The target is a bacterial Fe-S cluster protein.

Target sequence: MLLNDYQLRIVLPECNFSAEKVNAIVTLSQDIGGILPYLNRVLKGMNYIDQSKILTVKRGGHLITFRPREIAITKLEDEKEAREVMEELKGIINDTYQNREKIEPNYTTAKELKSSDVLKLLPGTNCKECGERTCFSFAFKLIRHEAEISKCKPLFSQGYERKREALIKLLESSGYEIPET

Starting binder: GLERRYLRAVREMRAALKTEAGRRVAAEYGVRNEDDFNYILAEVRAVRGDPEAYQLMMQAFTQMMLEIIEEVRSQ

The predicted pose of the binder on its target:
């Protein structure tokens, strides 16, 4: 077990975007800098700077920034949610550390995707089967990790095999996780 | 700013969608006609209650519209 203990503090954002949302600053008892490339692989990092040991991921609607002795979490409802998220992250950190020999570290930042690139590889029918009103909105959410490709049912039907394969390749090349099935 | 660029791009998109060439290019982006375009505009307006999402979605849509407009001009 790498990370045993931490101290969590709730802070109010300087920007008044959402008066009911809070941030958390978590001070770590152990240095986790050495596993950040492995976390980048496991969590599909949005931005990773190996020289500075800063990893940023987007997960569950939160922006999470990992540093060697600190984790910052945004857009939280309250301290209870902050502790739930941090306990999940602690588990991921410790599992990643324990299994690091089986994980290929990733020292790069994921390729930035444009919504238009994703959208051109969707069916473009605006059928709403994914729960979004438009394919544009779906593409926008895909890039933000707020939707999954499997929700676009038509993409997995006859006539879309080429677009499906191209979209999967594009997402994988940009560091996104795609379900095997 | 961004809102001015957005509104200009919307105007140019409506003009492009009145032409066959414009509709052909826009269809590659899932915008087959003005109805499709109006749905996206409504989606952008629907997120006004989340200013961060609104700015990001407006920026993403503006960039897409400008790509379409530029491609139509190069035809």
């Amino acid at each position: 077990m790498l990370l045993n203990d931490y101290q969590l503090r709730i802070v109010l954002p300087e920007c008044n975007f959402s008066a009911e949302k809070v941030n958390a600053i978590v001070t770590l008892s152990q240095d986790i800098g050495g596993i950040l490339p492995y976390l980048n692989r496991v969590l599909k990092g949005m931005n990773y700077i190996d020289q500075s040991k800063i990893l940023t991921v987007k997960r569950g609607g939160h922006l999470i920034t990992f540093r060697p002795r600190e984790i910052a979490i945004t857009k939280l409802e309250d301290e209870k949610e902050a502790r739930e998220v941090m306990e999940e992250l602690k588990g991921i950190i410790n599992d990643t550390y324990q299994n690091r020999e089986k994980i290929e570290p990733n020292y790069t930042t994921a390729k930035e995707l444009k919504s238009s690139d994703v959208l051109k590889l969707l069916p473009g029918t605006n059928c709403k089967e994914c729960g979004e009103r438009t394919c544009f909105s779906f593409a926008f959410k895909l890039i933000r990790h707020e939707a999954e490709i499997s929700k676009c049912k038509p993409l997995f039907s006859q006539g879309y095999e080429r677009k499906r394969e191209a979209l999967i390749k594009l997402l994988e090349s940009s560091g996104y996780e795609i379900p095997e099935t | 700013g961004l809102e001015r660029r957005y509104l200009r791009a919307v105007r140019e998109m409506r003009a492009a969608l009145k032409t066959e060439a414009g509709r052909r290019v826009a269809a590659e982006y899932g915008v087959r006609n003005e109805d499709d375009f109006n749905y996206i505009l409504a989606e952008v307006r629907a997120v006004r209650g989340d200013p961060e999402a609104y700015q990001l979605m407006m920026q993403a849509f503006t960039q897409m519209m400008l790509e379409i407009i530029e491609e139509v001009r190069s035809q």

All structures and binding outcomes here are computed predictions, with no experiment behind them.

## Step 1: Glu28

The binder gets glycine in place of Glu28, a helix 2 residue that only grazes the target's Lys120. Predicted recognition of the target is intact, but without a gain the working design stays. The binder shifts, and Gly28 brushes the target's Arg133. The glutamate probably contributes little.

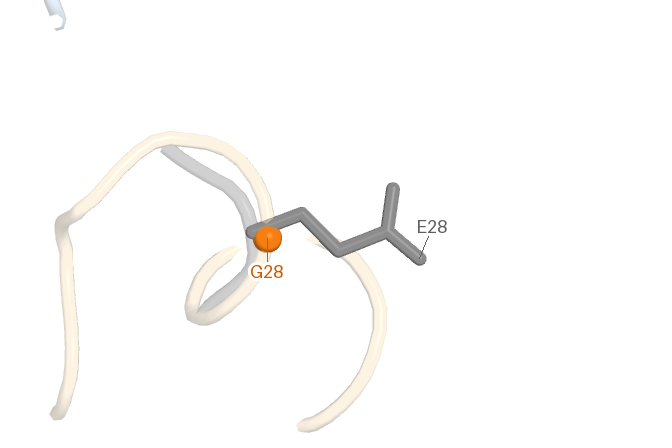
Glycine in place of Glu28, with the old binder overlaid on the new pose and no target residue near enough to draw; close-ups show old side chains gray, new ones orange and target residues blue. Throughout, dashed lines are the polar contacts of just the one model drawn; some don't hold up in repeat predictions, and the text doesn't count them.

## Step 2: Arg32, Ile40, Met57, Phe61

The binder takes tryptophan in place of Arg32, valine in place of Ile40, and glutamates in place of Met57 and Phe61. Arg32 hydrogen-bonds to the backbone of the target's Thr125, and the other three all rest against its Phe136.

If these go ahead, the working design is expected to be the better binder by far. The variant cannot be placed reliably. Putting charges against an aromatic ring is a plausible cause, though no replacement is isolated.

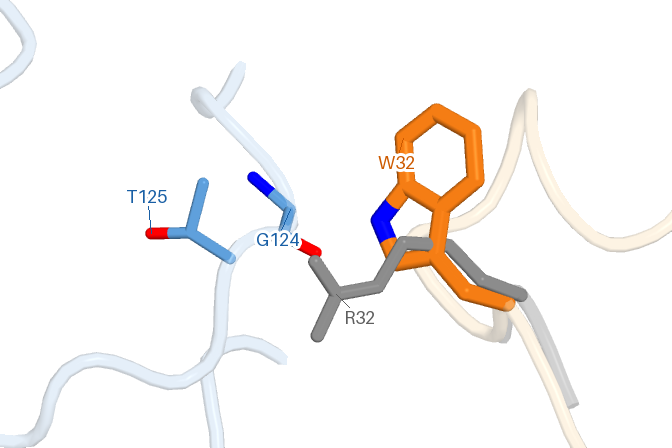
Tryptophan in place of Arg32, overlaid on the earlier pose near target Gly124 and Thr125.

## Step 3: Asp36, Tyr39, Glu43, Phe61

Next come glutamines in place of Asp36 and Glu43, phenylalanine in place of Tyr39, and tyrosine in place of Phe61. On the target, Asp36 hydrogen-bonds to Asn126 and Glu43 to Ser137, while Tyr39 lies against Arg133 and Phe61 against Phe136.

Predicted binding is greatly weakened relative to the working design, and no dependable pose emerges. These modest changes remove negative charges and add a hydroxyl at a nonpolar contact, and either could matter.

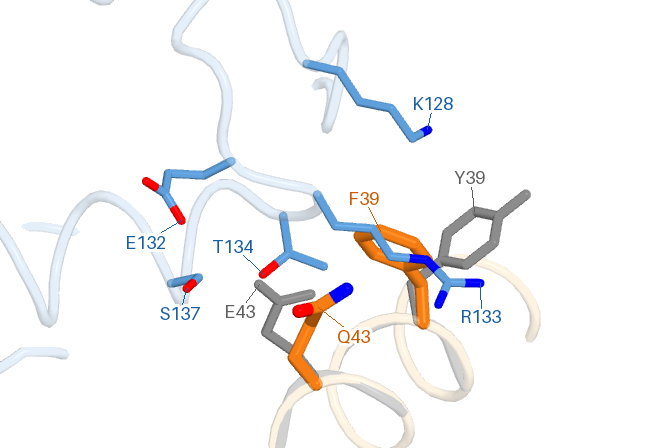
Glutamine in place of Glu43 and phenylalanine in place of Tyr39, overlaid on the earlier pose near target Arg133 and Ser137.

## Step 4: Ile40, Glu43, Ala60, Phe61

This step puts leucines in place of Ile40, Glu43 and Ala60, and tyrosine in place of Phe61. The originals meet the target's Thr134, Arg133, Ser137, Phe136 and Phe140.

In this variant, modelled recognition is far poorer, with no trustworthy placement. Crowding at binder position 60 and lost hydrogen bonding at 43 are both possible reasons.

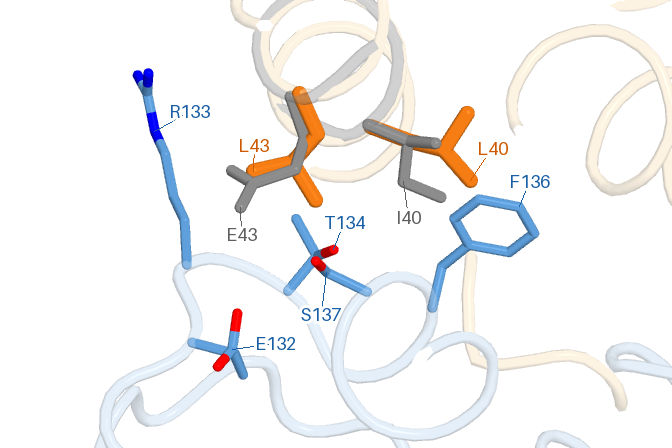
Leucines in place of Glu43 and Ile40, overlaid on the earlier pose near target Thr134, Phe136 and Ser137.

## Step 5: Ala21

Glutamate goes in place of Ala21, a helix 2 residue with no lasting target contact. The variant is expected to match the working design, which is retained. Glu21 also stays clear of the target, presumably why the added charge matters little.

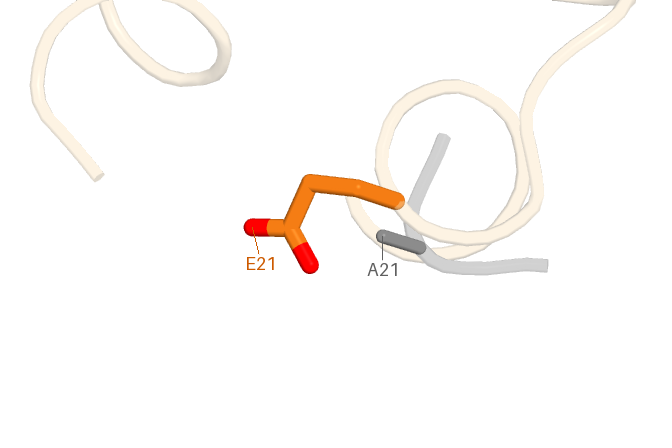
Glutamate in place of Ala21, with no target residue near enough to draw.

## Step 6: Tyr29, Pro51, Met57, Phe61

The replacements are lysine in place of Tyr29, phenylalanine in place of Pro51, valine in place of Met57 and tryptophan in place of Phe61. Tyr29 touches the target's Ser116 and Lys120, Pro51 its Phe17, and the other two its Phe136.

The prediction is for much weaker binding, and the pose is uncertain. Lysine may repel the target's Lys120, or the reshaped nonpolar side chains may fit badly.

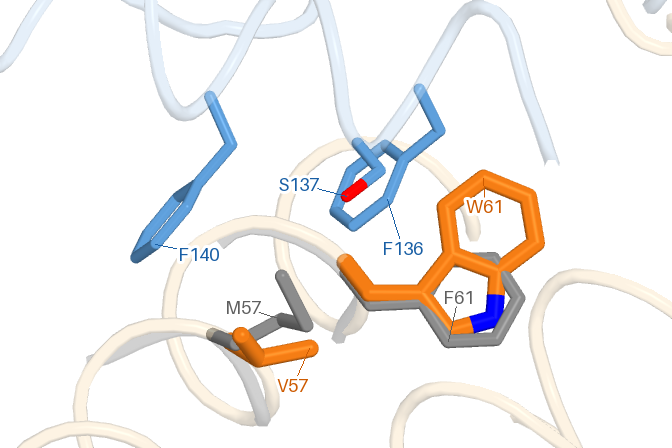
Valine in place of Met57 and tryptophan in place of Phe61, overlaid on the earlier pose near target Phe136 and Phe140.

## Step 7: Glu28, Glu43, Leu56, Ala60

Here we have valine in place of Glu28, aspartate in place of Glu43, methionine in place of Leu56 and glycine in place of Ala60. Glu28 skims the target's Lys120, Glu43 meets its Arg133 and Ser137, and the other two touch its Phe140.

Predicted recognition holds about level, so the working design stands. In a shifted pose, Asp43 forms a salt bridge with the target's Arg133 and hydrogen-bonds to its Thr134 and Ser137. Val28 and Met56 reach the target's Lys120 and Arg144, respectively, while Gly60 hardly meets its Phe140. Keeping a carboxylate at 43 may help preserve the fit.

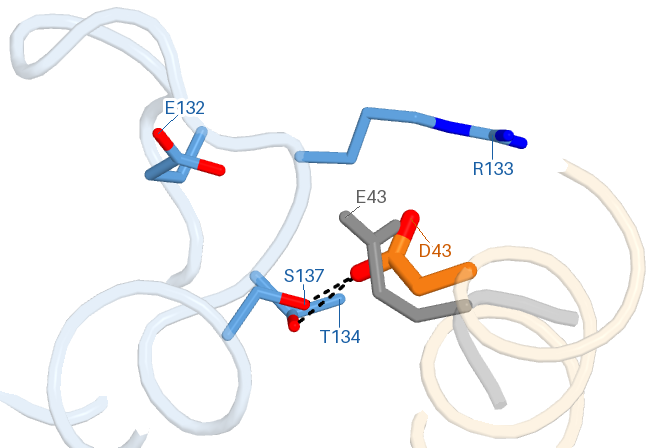
Aspartate in place of Glu43, beside target Arg133, Thr134 and Ser137.

## Step 8: Asp36, Glu43, Glu52, Phe61

This variant has isoleucine in place of Asp36, proline in place of Glu43, methionine in place of Glu52 and tyrosine in place of Phe61. The acids bond to the target's Asn126, Ser137 and Lys75, respectively, and Phe61 touches its Phe136.

The working design is predicted to bind far better than the variant, which finds no convincing pose. Lost polar bonds or a proline in helix 3 could explain this. However, every set so far that alters the binder's Phe61 ends this way, making that a shared suspect.

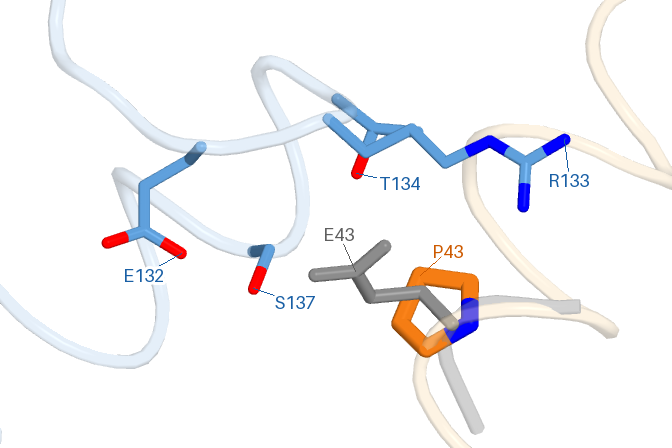
Proline in place of Glu43, overlaid on the earlier pose near target Arg133, Thr134 and Ser137.

## Step 9: Glu67

Proline goes in place of Glu67, which forms a salt bridge with the target's Lys114 and a hydrogen bond with its Ser116. Computed binding drops sharply relative to the working design. Pro67 still touches that serine but makes neither bond. Lacking a backbone NH, it may also distort helix 4.

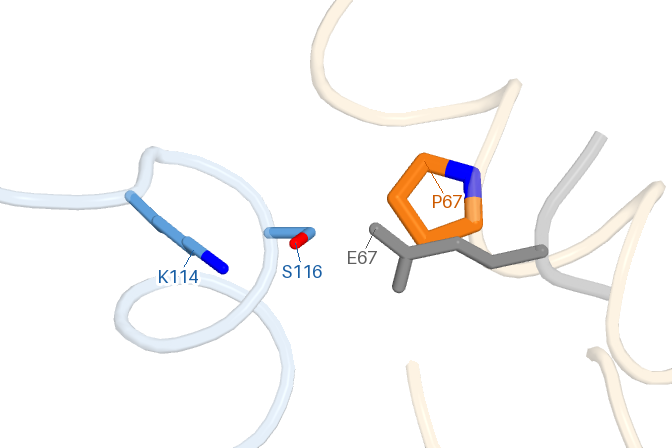
Proline in place of Glu67, beside target Lys114 and Ser116.

## Step 10: Ala60

The binder gets phenylalanine in place of Ala60, which sits against the target's Phe140. Predicted recognition is poorer.

The new ring reaches the target's Ser115, Phe136, Ala139, Phe140 and Ile143. Yet the binder's Glu52 and Glu67 lose their salt bridges, and its Met64 leaves the target's Ser116. The extra bulk probably disturbs how helix 4 sits, costing more than it adds.

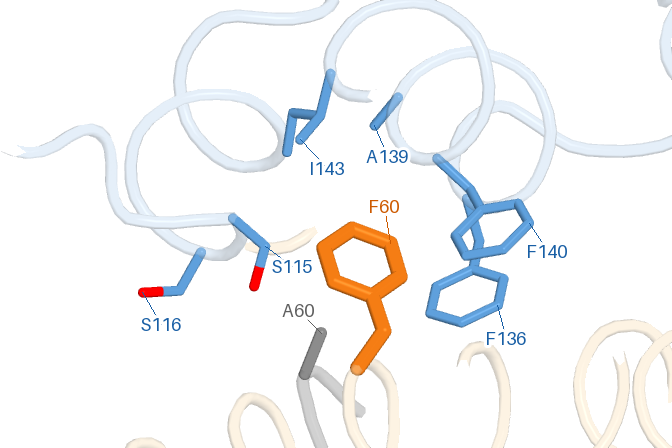
Phenylalanine in place of Ala60, among target Ser115, Phe136, Ala139, Phe140 and Ile143.

## Step 11: Ala53

Leucine goes in place of Ala53, a helix 4 residue at the very edge of contact with the target's Phe140. The variant is expected to outperform the working design, and it takes over that role.

Leu53 rests properly against the target's ring, with no contacts lost elsewhere. The longer nonpolar side chain likely fills space that alanine leaves empty.

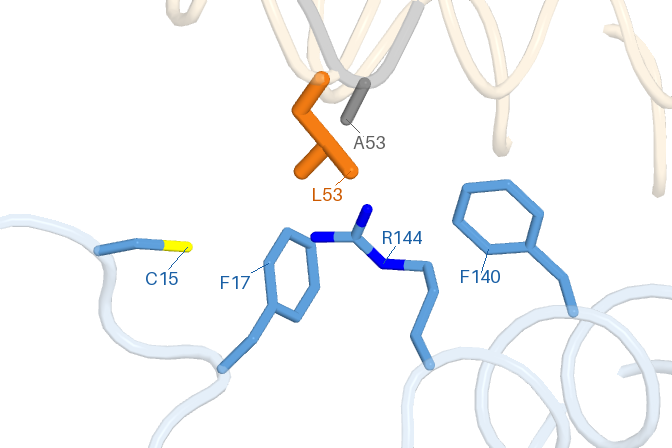
Leucine in place of Ala53, near target Cys15, Phe17, Phe140 and Arg144.

## Step 12: Met13, Ala21, Tyr39, Met65

This step combines leucine in place of Met13, glutamate in place of Ala21, alanine in place of Tyr39 and glutamine in place of Met65. Only Tyr39 has a steady target contact, with Arg133.

Predicted binding improves, and all four join Leu53 in the working design. Ala39 just brushes the target's Thr134, the others remain off the interface, and the binder's Tyr29 and Met64 leave the target's Ser116. These contacts do not explain the gain, and only Glu21 has been tried alone, to little effect.

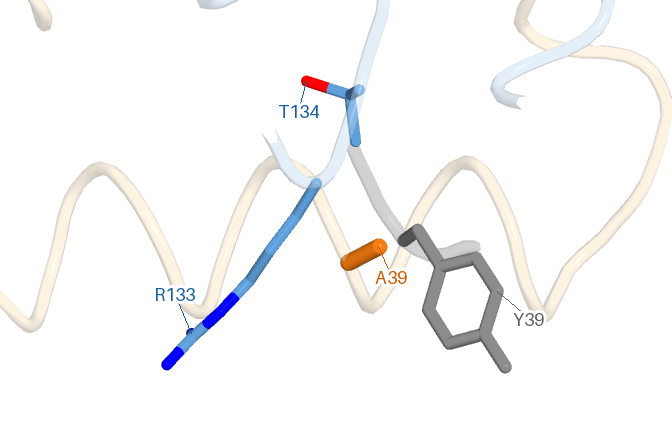
Alanine in place of Tyr39, near target Arg133 and Thr134.

## Step 13: Glu43

Now leucine alone goes in place of Glu43. In the working design, this glutamate lies against the target's Arg133 and hydrogen-bonds to its Thr134 and Ser137, despite the like charge of its Glu132 nearby.

Modelled recognition is poorer, and the replacement is dropped. Leu43 merely touches the target's Ser137, and the binder's Met57 loses the target's Phe136. The hydrogen bonds appear to outweigh any repulsion.

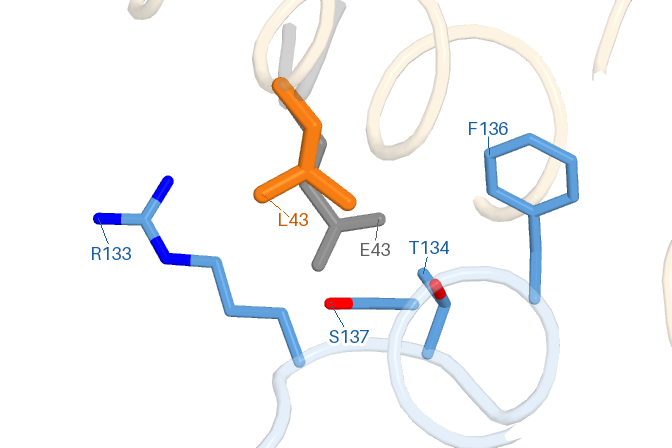
Leucine in place of Glu43, beside target Arg133, Thr134, Phe136 and Ser137.

## Step 14: Ala39, Ile40, Glu52, Leu53

The binder takes glutamate in place of Ala39, valine in place of Ile40, leucine in place of Glu52 and tyrosine in place of Leu53. Ala39 grazes the target's Thr134, Ile40 touches its Thr134 and Phe136, and Leu53 its Phe140. Glu52 no longer has a steady partner.

The working design is expected to remain the better binder. Glu39 gains a salt bridge to the target's Arg133, Leu52 reaches its Arg144, and Val40 and Tyr53 keep the old partners. But the pose moves, and binder residues Met57, Ala60 and Gln63 lose the target's Phe136, Phe140 and Lys114, respectively, which may outweigh the gains.

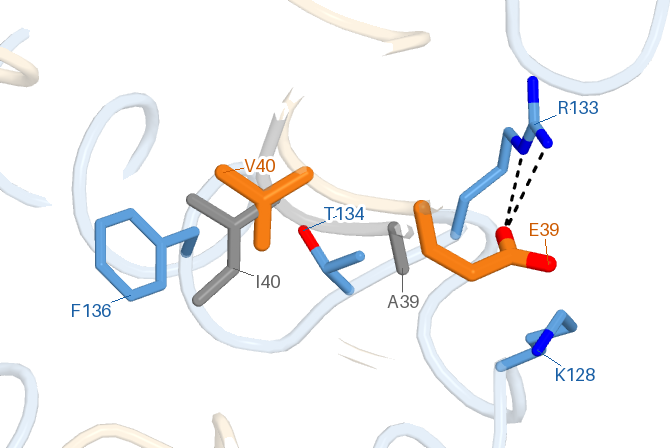
Valine in place of Ile40 and glutamate in place of Ala39, with the old binder overlaid on the new pose near target Arg133, Thr134 and Phe136.

## Step 15: Arg32, Glu43, Leu53, Met57

The replacements are lysine in place of Arg32, alanine in place of Glu43, and isoleucines in place of Leu53 and Met57. The first two hydrogen-bond to the target's Thr125, Thr134 and Ser137, and the others cover its Phe136 and Phe140.

Computed binding is much weaker than for the working design. Lys32 bonds to the backbone of the target's Gly124 instead, Ala43 only touches its Arg133, and both isoleucines keep their aromatic partners. Losing the hydrogen bonds at 43 probably contributes, as in step 13.

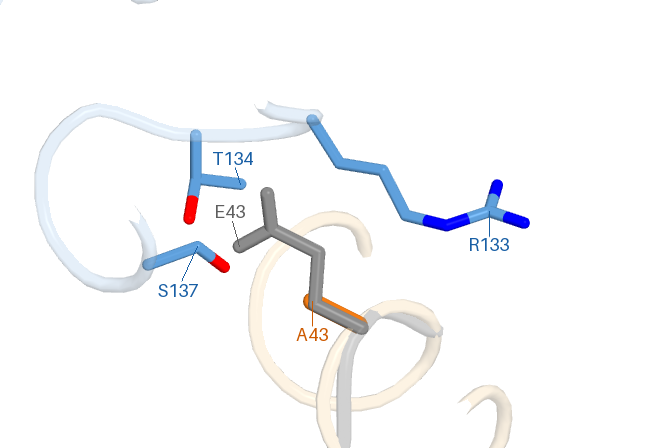
Alanine in place of Glu43, with the old binder overlaid on the new pose near target Arg133, Thr134 and Ser137.

## Step 16: Glu43, Glu52, Ala60, Met64

This variant carries arginine in place of Glu43, asparagines in place of Glu52 and Met64, and serine in place of Ala60. Glu43 bonds to the target's Thr134 and Ser137, Glu52 is free, and Ala60 and Met64 together cover its Leu119, Phe136 and Phe140.

Predicted recognition is far poorer, with no reliable pose. Arg43 might repel the target's Arg133, while Ser60 and Asn64 would bring polar groups onto a greasy surface.

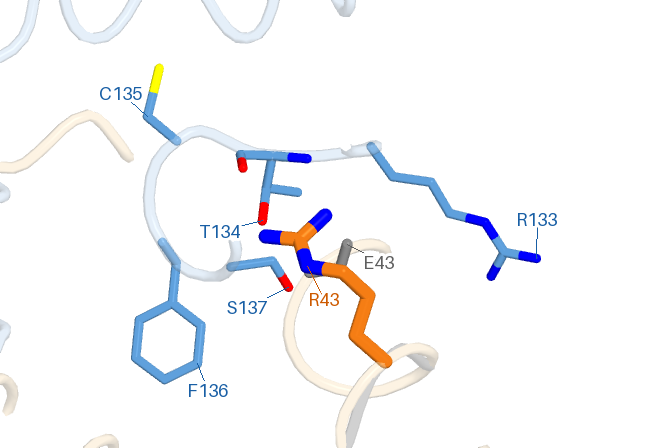
Arginine in place of Glu43, overlaid on the earlier pose near target Arg133, Thr134 and Ser137.

## The overall design

The best design comes from step 12 and carries Leu13, Glu21, Ala39, Leu53 and Gln65. It is predicted to bind far better than the start, with a confidently modelled interface.

Final binder: GLERRYLRAVRELRAALKTEEGRRVAAEYGVRNEDDFNAILAEVRAVRGDPELYQLMMQAFTQMQLEIIEEVRSQ

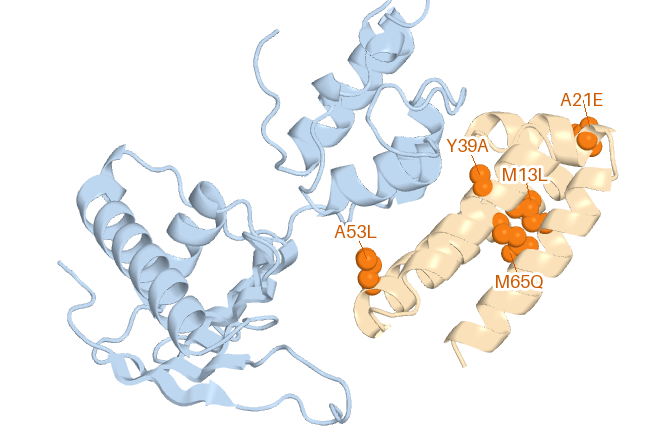
The final complex, with the target pale blue, the binder pale orange and side chains that differ from the start as orange spheres.

The predictions favor nonpolar cover over the target's Phe136 and Phe140, supplied by binder residues Ile40, Leu53, Leu56, Met57, Ala60, Phe61 and Met64. Size matters by position: leucine helps at 53, while 60 seems to need a small side chain. Phe61 looks worth keeping, though it is never changed alone.

Around that patch, they favor a carboxylate at binder position 43 for the target's Thr134 and Ser137, and glutamate at 67 for its Lys114 and Ser116. The binder's Arg32 and Asp36 add hydrogen bonds to the target's Thr125 and Asn126, although neither is tested separately. The predictions argue against a nonpolar residue at 43, a bulky ring at 60, proline in the contacting helices and, more tentatively, polar groups on the aromatic patch.